Antibody Fv variants against a bacterial VapC toxin: a design review

Target, a type II toxin-antitoxin system VapC family toxin from Bacteria (possibly one domain of it): MNVVVDRSVLIAVVLNEPEKEGIVRATAGHSLIGPESIRWEMGNAFSAMFKKRRIALRQGQQALAVFESIPIRYVDVDLMHALQLAHDVGIHAYDAYFLECALRHRAPLISLDGLMVEKAKSLGIATLEV
Starting antibody Fv, heavy chain then light chain: VH: EVQLVESGGGLVQPGGSLRLSCAASGFTLSDYYMHWVRQAPGQGLEWVAYIRPGSGRTSYADSVKGRFTISADTSKNTAYLQMNSLRAEDTAVYYCARENPYYDSYDYSSSLDYWGQGTLVTVSS VL: DIQMTQSPSSLSASVGDRVTITCRASQSTIYGAAWYQQKPGKAPKLLIYSDDDLASGVPSRFSGSRSGTDFTLTISSLQPEDFATYYCQQRRSFRSPITFGQGTKVEIK

Here is the predicted structure of the unmutated complex.
Amino acid sequence: MNVVVDRSVLIAVVLNEPEKEGIVRATAGHSLIGPESIRWEMGNAFSAMFKKRRIALRQGQQALAVFESIPIRYVDVDLMHALQLAHDVGIHAYDAYFLECALRHRAPLISLDGLMVEKAKSLGIATLEV
Amino acid sequence: EVQLVESGGGLVQPGGSLRLSCAASGFTLSDYYMHWVRQAPGQGLEWVAYIRPGSGRTSYADSVKGRFTISADTSKNTAYLQMNSLRAEDTAVYYCARENPYYDSYDYSSSLDYWGQGTLVTVSS
Amino acid sequence: DIQMTQSPSSLSASVGDRVTITCRASQSTIYGAAWYQQKPGKAPKLLIYSDDDLASGVPSRFSGSRSGTDFTLTISSLQPEDFATYYCQQRRSFRSPITFGQGTKVEIK
């Protein structure tokens, strides 16, 4: 019943990307969890989009409001374990936080990031199709 | 040094088949999305297909769906395009290209940073 | 899918001219556009990625920009080696097909 969500999935939902409907369907009836770093990653993603002139400020504010309405249970990350995962699979620590959450909670991962999905599968983490 | 070398092009009759190869060196194929892009004589670029060899995820242009199959052999660091039921409109130079990976978690980019020299496929009766 | 409408289809220019090429996407996307240069008989070469970042080894006279669904490649001072065909590239999402503009041929005079 728990599903780990990452920034890629959340961005697609809050900005109404084509994958939104599939994500909503795949997560229906599940409880969304993830590291609190999601909040900071969403902010950084919006600011990067402003810098690249991909969205207007009002769009970012509206998307943030939608994000804050999504019920996500933020869980602690075992940082030592996350660093070990980052080293072992060759990924950035921010990505490893999601894999650590999935392993600790025995929860599947949903992500649009192909590298994240690939590394999750290599660790035996189930992934939801989108 | 990153290199992509296509091979397997040639002359084929309509309804025939060809298999194109894209030999990669200087990087590990399974870490990247790999693409086929074609260019008909005197025309622009048309995307054909991609594969992520590590996951096996694939996608195809509607014009080739059901007829072409993209695959990869990571042990040979090589991608392939199996082309069946070829038509005259498939006549083109076929390029393989590497997608610049999504490494910057805040930058959504989809660019093809390295291309092979291309291989010509001519479909003619 | 996203369609890219590139203009002009061709232009003539002299060495030293400022050249501007435009692409319009049929819909909004968070994905950065790319620009390619292609010379006759050669593979395309990446010039610009992520809307406005120069690819390695690309001279600073090339620049990219984006405003909404409009994407622009600018050559600030055209050089002899810049006579080529230019393509823009976009996609709606990472699972969507890549879409190219139809190309702009930059010719001498």

VapC toxins are typically ribonucleases held in check by a partner antitoxin. Here H: and L: mark the antibody's heavy and light chains, residues without a prefix belong to the target, and numbering runs sequentially along each chain. The site mixes three characters: basic K52 and R54, acidic E17, E19, E41 and E118, and nonpolar I11, A12, L15, M49, L112 and V130. In the starting model, H:R52 forms a salt bridge with E118, H:D107 and L:D51 pair with R54, and L:D52 and L:D53 pair with K52. H:Y106 sits against R7, E41, N44 and A45, while L:F94 lies on L112. Every structure and every binding effect described here was calculated; none was measured. The starting design is the first parent, and each variant is compared with the parent of the moment.

The first variant is H:S30Y + L:I30T, in CDR-H1 and CDR-L1. It underperforms the parent in silico by a wide margin, so the parent stays. H:S30 only grazes E118, but L:I30 rests on M49 and its backbone hydrogen-bonds to R54. The variant's placement is not reliable enough to read new contacts. Threonine's added polarity may suit M49 poorly, though the pair leaves the blame unassigned.

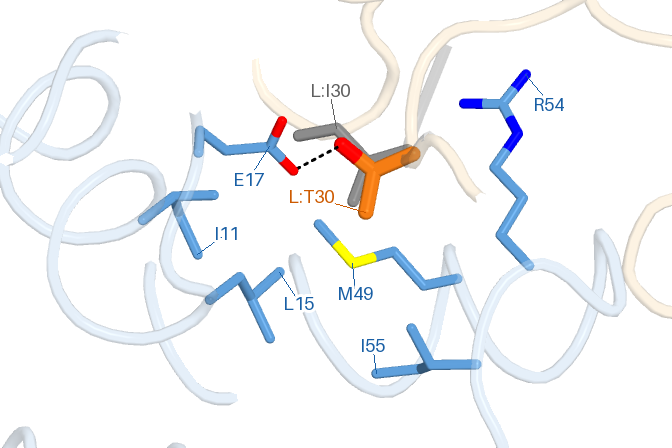
L:I30T, old side chain gray and new one orange, with target residues including L15, M49 and R54 in blue. Only one of the repeated predictions is pictured each time, with dashes for its possible hydrogen bonds; only those that persist from model to model count as bonds in the text.

Next comes H:S55F + L:R95I, in CDR-H2 and CDR-L3. The pair is predicted to diminish binding, and the parent is kept. H:S55 reaches E118 through a backbone hydrogen bond; L:R95 makes only slight contact with E19, S111, L112 and V130. With no trustworthy model of the variant, its new contacts are unknown. A bulky phenylalanine may crowd the spot held by the small serine, but the two changes cannot be separated.

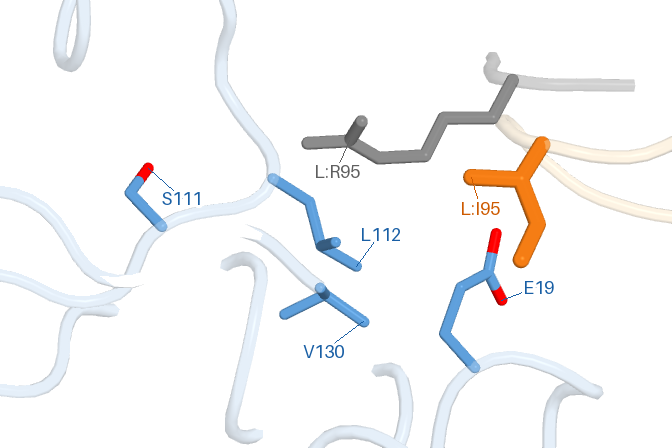
L:R95I, one of the two changes, beside E19, S111, L112 and V130.

L:S50Q lies in CDR-L2, facing the basic patch. It is predicted to diminish binding greatly, and the parent stands. The serine side chain hydrogen-bonds to K52 and R54, and its backbone also bonds to K52. The model does not settle where glutamine goes. Its longer side chain probably fits less well in this close polar contact.

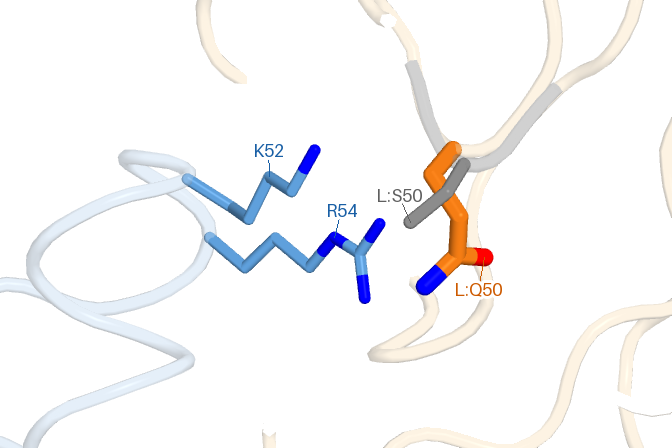
L:S50Q, with K52 and R54 of the target.

L:D53Y is a single change, also in CDR-L2. In silico it falls far short of the parent, which remains in place. The aspartate forms a salt bridge with K52, and tyrosine has no negative charge to replace it. That loss is the likely reason, although the new side chain's position is not predicted with confidence.

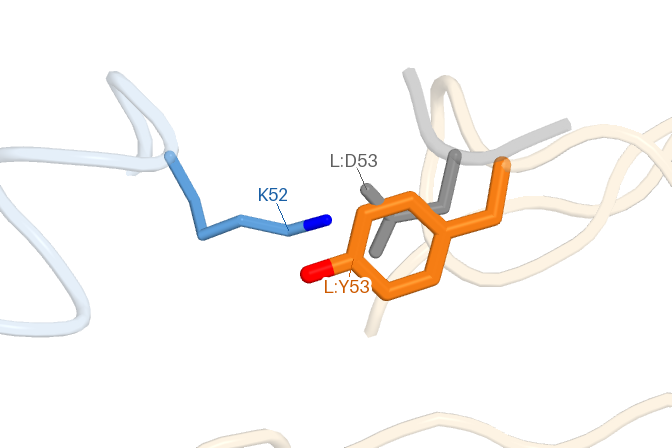
L:D53Y, with K52 of the target.

L:Y31F, in CDR-L1, removes one hydroxyl group. It is predicted to boost binding greatly and becomes the new parent. The residue itself explains little, since both tyrosine and phenylalanine only skim R54. Elsewhere, the model gains a hydrogen bond from L:S93 to E17, and L:F94 now packs on E19 and bonds to it through its backbone. Those gains may contribute, but how the change would cause them is unclear.

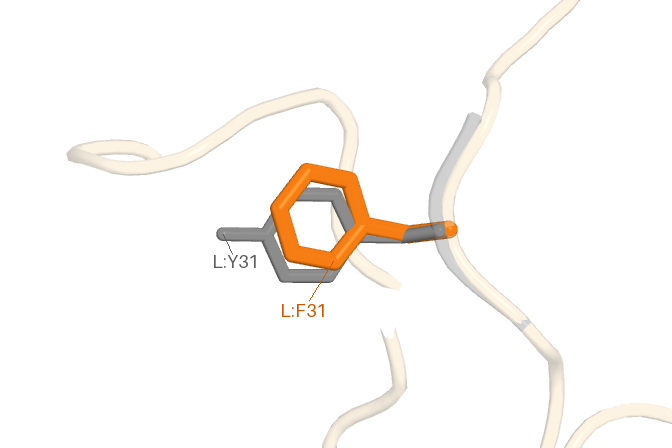
L:Y31F, where no target residue lies close enough to be drawn.

L:S93M, in CDR-L3, replaces a small polar side chain with a long nonpolar one. It is predicted to diminish binding severely, and the L:Y31F parent is retained. L:S93 hydrogen-bonds to E17 and E19 and lies against P18. The methionine has no dependable modelled position, but its bulk may be hard to accommodate there.

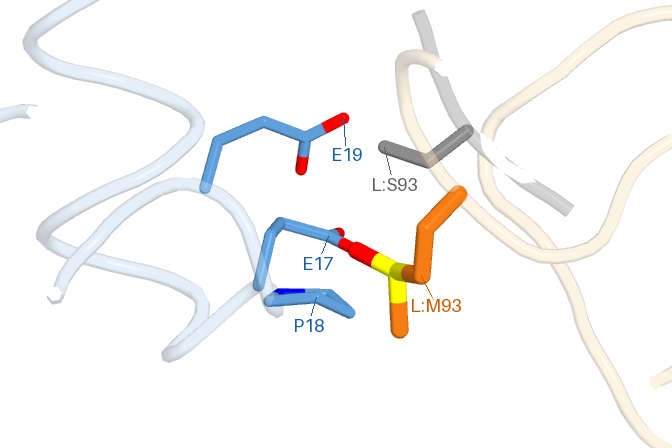
L:S93M, with E17, P18 and E19 of the target.

H:Y108Q sits in CDR-H3. The variant underperforms the parent by a large margin in silico and is not carried forward. The tyrosine hydrogen-bonds to R7 and packs on M49, while its backbone bonds to R54. No reliable contacts can be assigned to glutamine. It is polar too, but it lacks the aromatic ring that covers M49, which may be the cost.

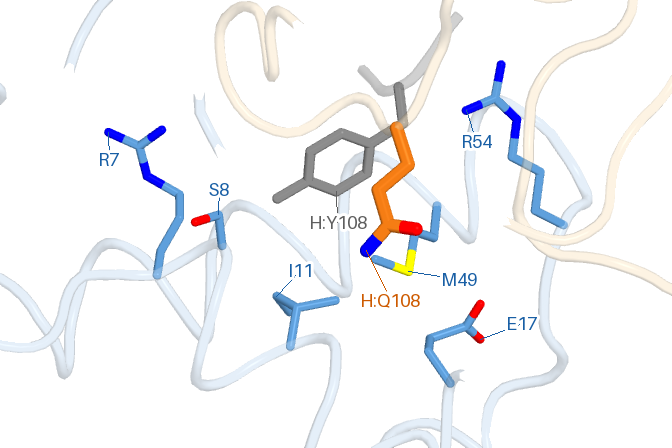
H:Y108Q, with target residues including R7, M49 and R54.

L:S93H + L:F94Y changes two neighbors in CDR-L3. Together they are predicted to diminish binding greatly, and the parent is unchanged. L:S93 bonds to E17 and E19 and touches P18; L:F94 packs on A12, E19 and L112, with a backbone bond to E19. The variant's own arrangement remains uncertain. Both new side chains are larger and may crowd the site, but the pair does not show which one matters.

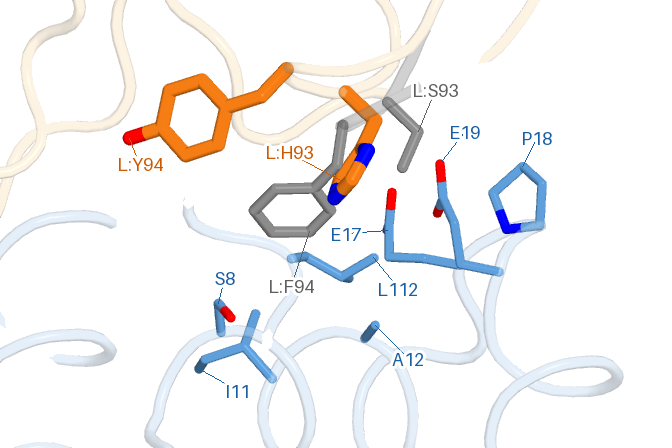
L:S93H and L:F94Y laid onto the earlier design's pose, near A12, E17, P18, E19 and L112.

L:I30V + L:G32Y alters CDR-L1. This variant lands far below the parent in silico, so the parent persists. L:I30 packs on L15, E17 and M49 and has a backbone bond to R54, whereas L:G32 scarcely meets R54. New contacts cannot be read with any certainty. Valine stays nonpolar, so the large tyrosine in place of glycine is a plausible problem, but it is not isolated.

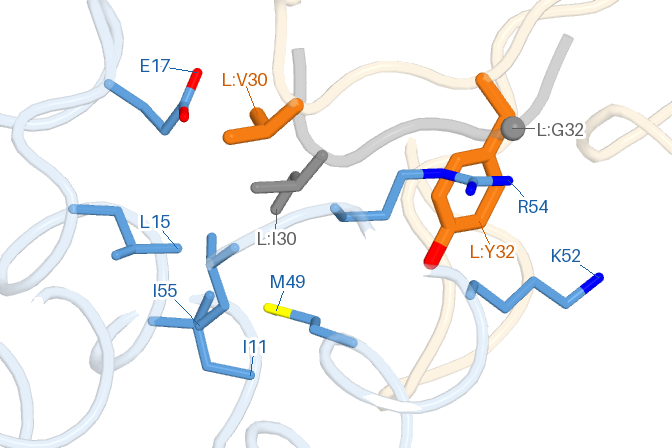
L:I30V and L:G32Y, with target residues including L15, E17, M49 and R54.

L:F94L + L:R95G again changes adjacent CDR-L3 residues. The pair is predicted to diminish binding strongly, and the parent holds. L:F94 covers A12, E19 and L112. L:R95 packs on E19 and L112, and its side chain bonds to the backbone of L112. The model gives no firm view of the replacements. Both are smaller, so lost coverage is a reasonable guess, shared between them.

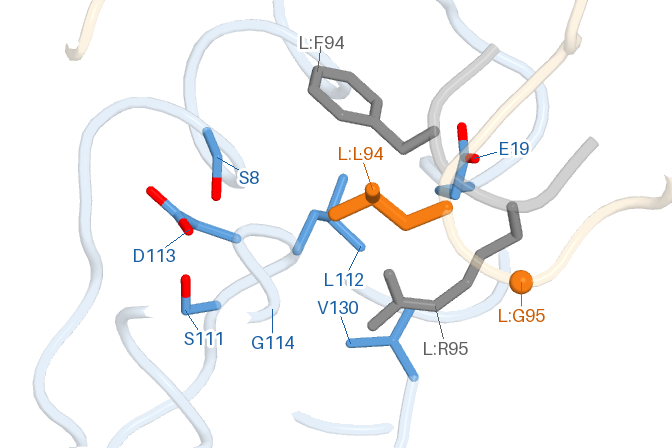
L:F94L and L:R95G, with target residues including E19, L112 and V130.

L:S93G + L:R95L revisits the same loop. It outperforms the parent in silico and replaces it. Glycine loses the serine side-chain bonds to E17 and E19 but makes a backbone bond to E17. Leucine gives up arginine's bond to the L112 backbone, keeps the backbone bond to E19, and packs on E19, L112 and V130. H:S55 also gains packing on V117 and a backbone bond to K121, and H:R57 bonds to the S111 backbone. Leucine's nonpolar match to L112 and V130 may help, but credit belongs to the pair.

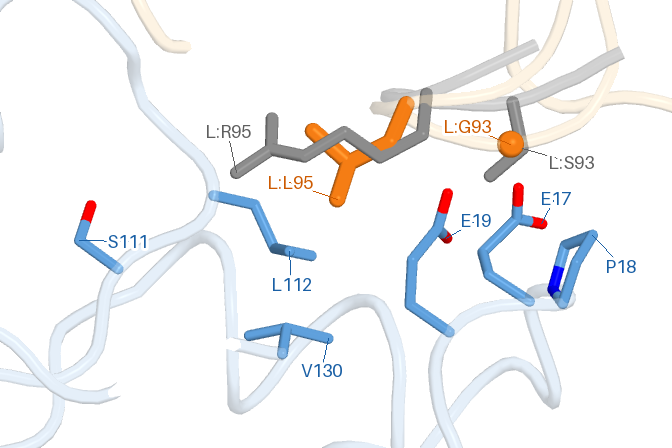
L:S93G and L:R95L, with E17, P18, E19, L112 and V130 among the target residues.

H:Y102P + L:S96G joins a CDR-H3 change to one in CDR-L3. The variant is predicted to boost binding and becomes the parent. The contacts do not explain why: H:102 has no lasting target contact before or after, and L:96 goes from grazing P18 and E19 to grazing E19 alone. L:I30 even loses its packing on L15. Neither change can be credited separately.

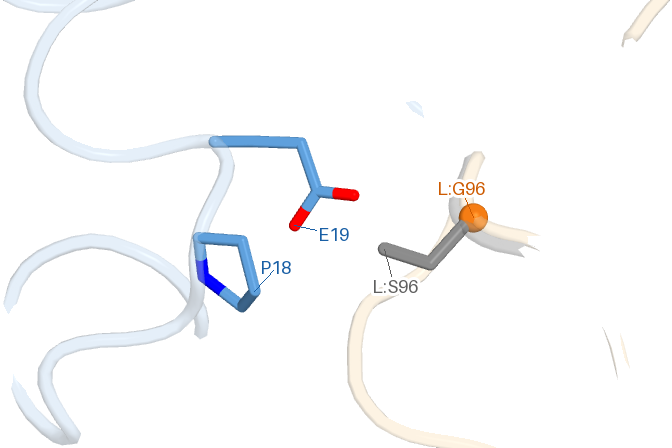
L:S96G, one of the two changes, beside P18 and E19.

L:F94D puts a charge in the middle of CDR-L3. It is predicted to diminish binding, and the parent stays. Phenylalanine packs on I11, A12, E17 and L112; aspartate keeps only L112, along with the backbone bond to E19. A small, charged side chain likely suits this largely nonpolar surface poorly.

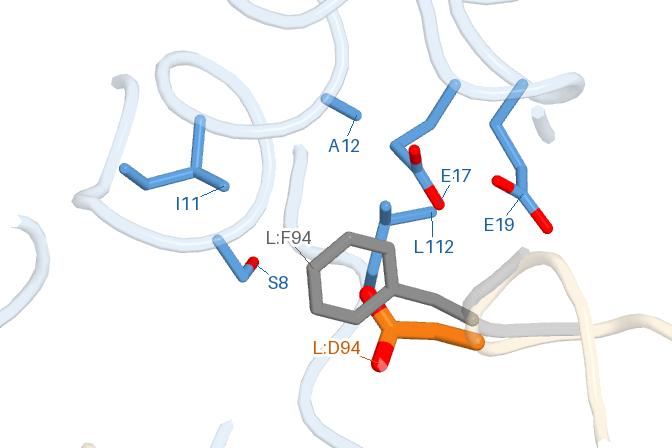
L:F94D, with I11, A12, E17, E19 and L112 among the target residues.

L:F31E returns to CDR-L1. It underperforms the parent in silico and is set aside. Phenylalanine skims E17 and R54, while glutamate brings its negative charge close to E17, a likely source of repulsion. H:Y108 loses its backbone bond to R54, despite new packing by H:Y108 on I11, L:I30 on L15 and L:F94 on S8.

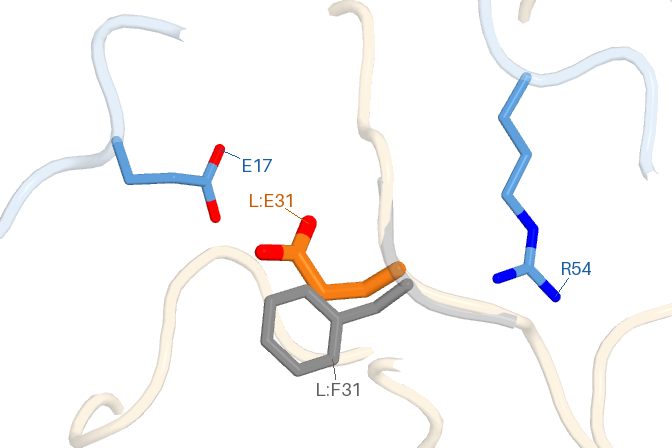
L:F31E, with E17 and R54 of the target.

H:R57T shortens a CDR-H2 side chain. It is predicted to leave binding about the same, so the parent is kept. Arginine bonds to the backbones of S111 and L112 and packs on L112; threonine has no lasting contact. H:Y33 gains a bond to the G114 backbone and L:I30 regains L15, which may offset the loss.

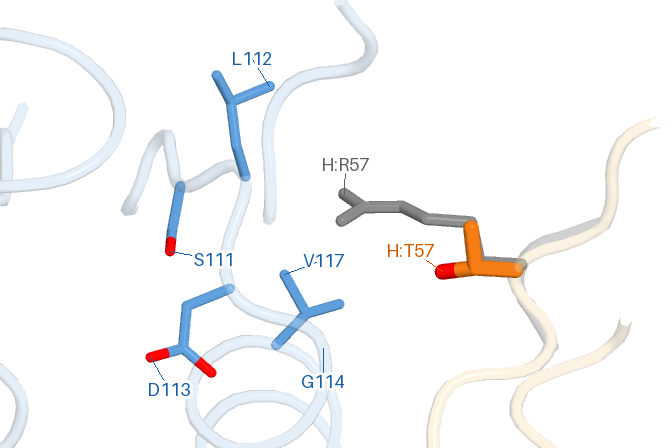
H:R57T, with S111, L112 and G114 among the target residues.

H:Y106S + L:D53T spans CDR-H3 and CDR-L2. The pair is predicted to diminish binding, and the parent remains. Tyrosine packs on R7, E41, N44 and A45 and bonds to E41 and N44; serine merely brushes R7, N44, A45 and A48. Threonine loses the salt bridge to K52, and H:Y108 loses its bond to R7. Less aromatic coverage and a missing charge could both contribute, in unknown shares.

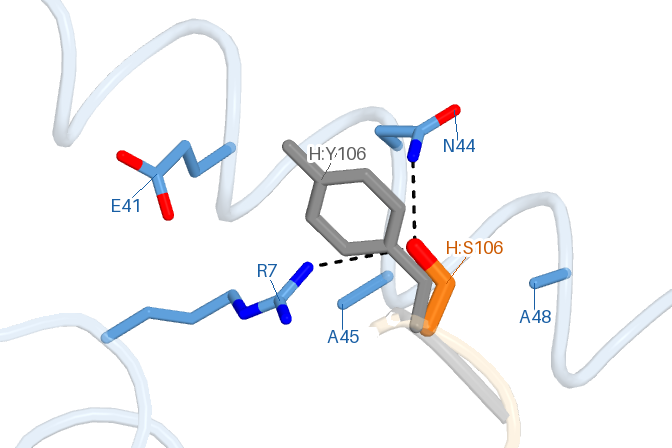
H:Y106S, one of the two changes, with R7, E41, N44, A45 and A48.

The overall best is therefore the parent carrying L:Y31F, L:S93G, L:R95L, H:Y102P and L:S96G, which is predicted to bind far better than the starting design.

Best design, heavy chain then light chain: VH: EVQLVESGGGLVQPGGSLRLSCAASGFTLSDYYMHWVRQAPGQGLEWVAYIRPGSGRTSYADSVKGRFTISADTSKNTAYLQMNSLRAEDTAVYYCARENPPYDSYDYSSSLDYWGQGTLVTVSS VL: DIQMTQSPSSLSASVGDRVTITCRASQSTIFGAAWYQQKPGKAPKLLIYSDDDLASGVPSRFSGSRSGTDFTLTISSLQPEDFATYYCQQRRGFLGPITFGQGTKVEIK

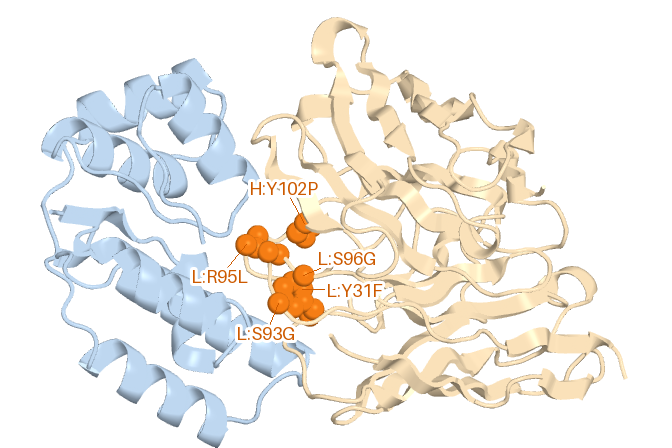
The whole final complex, target pale blue and binder pale orange, with side chains that differ from the start as orange spheres.

The predictions favor a binder that answers each part of this site in kind. Opposite K52 and R54, they favor acids at L:D51, L:D52, L:D53 and H:D107; only L:53 is tested, and tyrosine there is costly on its own. L:S50 is best left small and polar, since glutamine fares badly. H:R52 suits E118 but is untested. At H:108, tyrosine is preferred to glutamine, and an aromatic at H:106 looks useful, though its replacement was tested only within a pair.

Along I11, A12 and L112, L:94 calls for phenylalanine: aspartate alone weakens predicted binding, and tyrosine and leucine appear only in unfavorable pairs. L:95 accepts leucine beside L112 and V130, but isoleucine and glycine both sit in losing pairs, so the rule there is loose. L:93 favors something compact: glycine belongs to a winning pair, while methionine alone is poor. L:31 prefers phenylalanine to tyrosine or glutamate. L:I30 is probably worth keeping, although neither of its replacements was tested alone. H:R57 appears open to change. What to avoid is acid near E17, loss of charge opposite K52, and added bulk at L:93.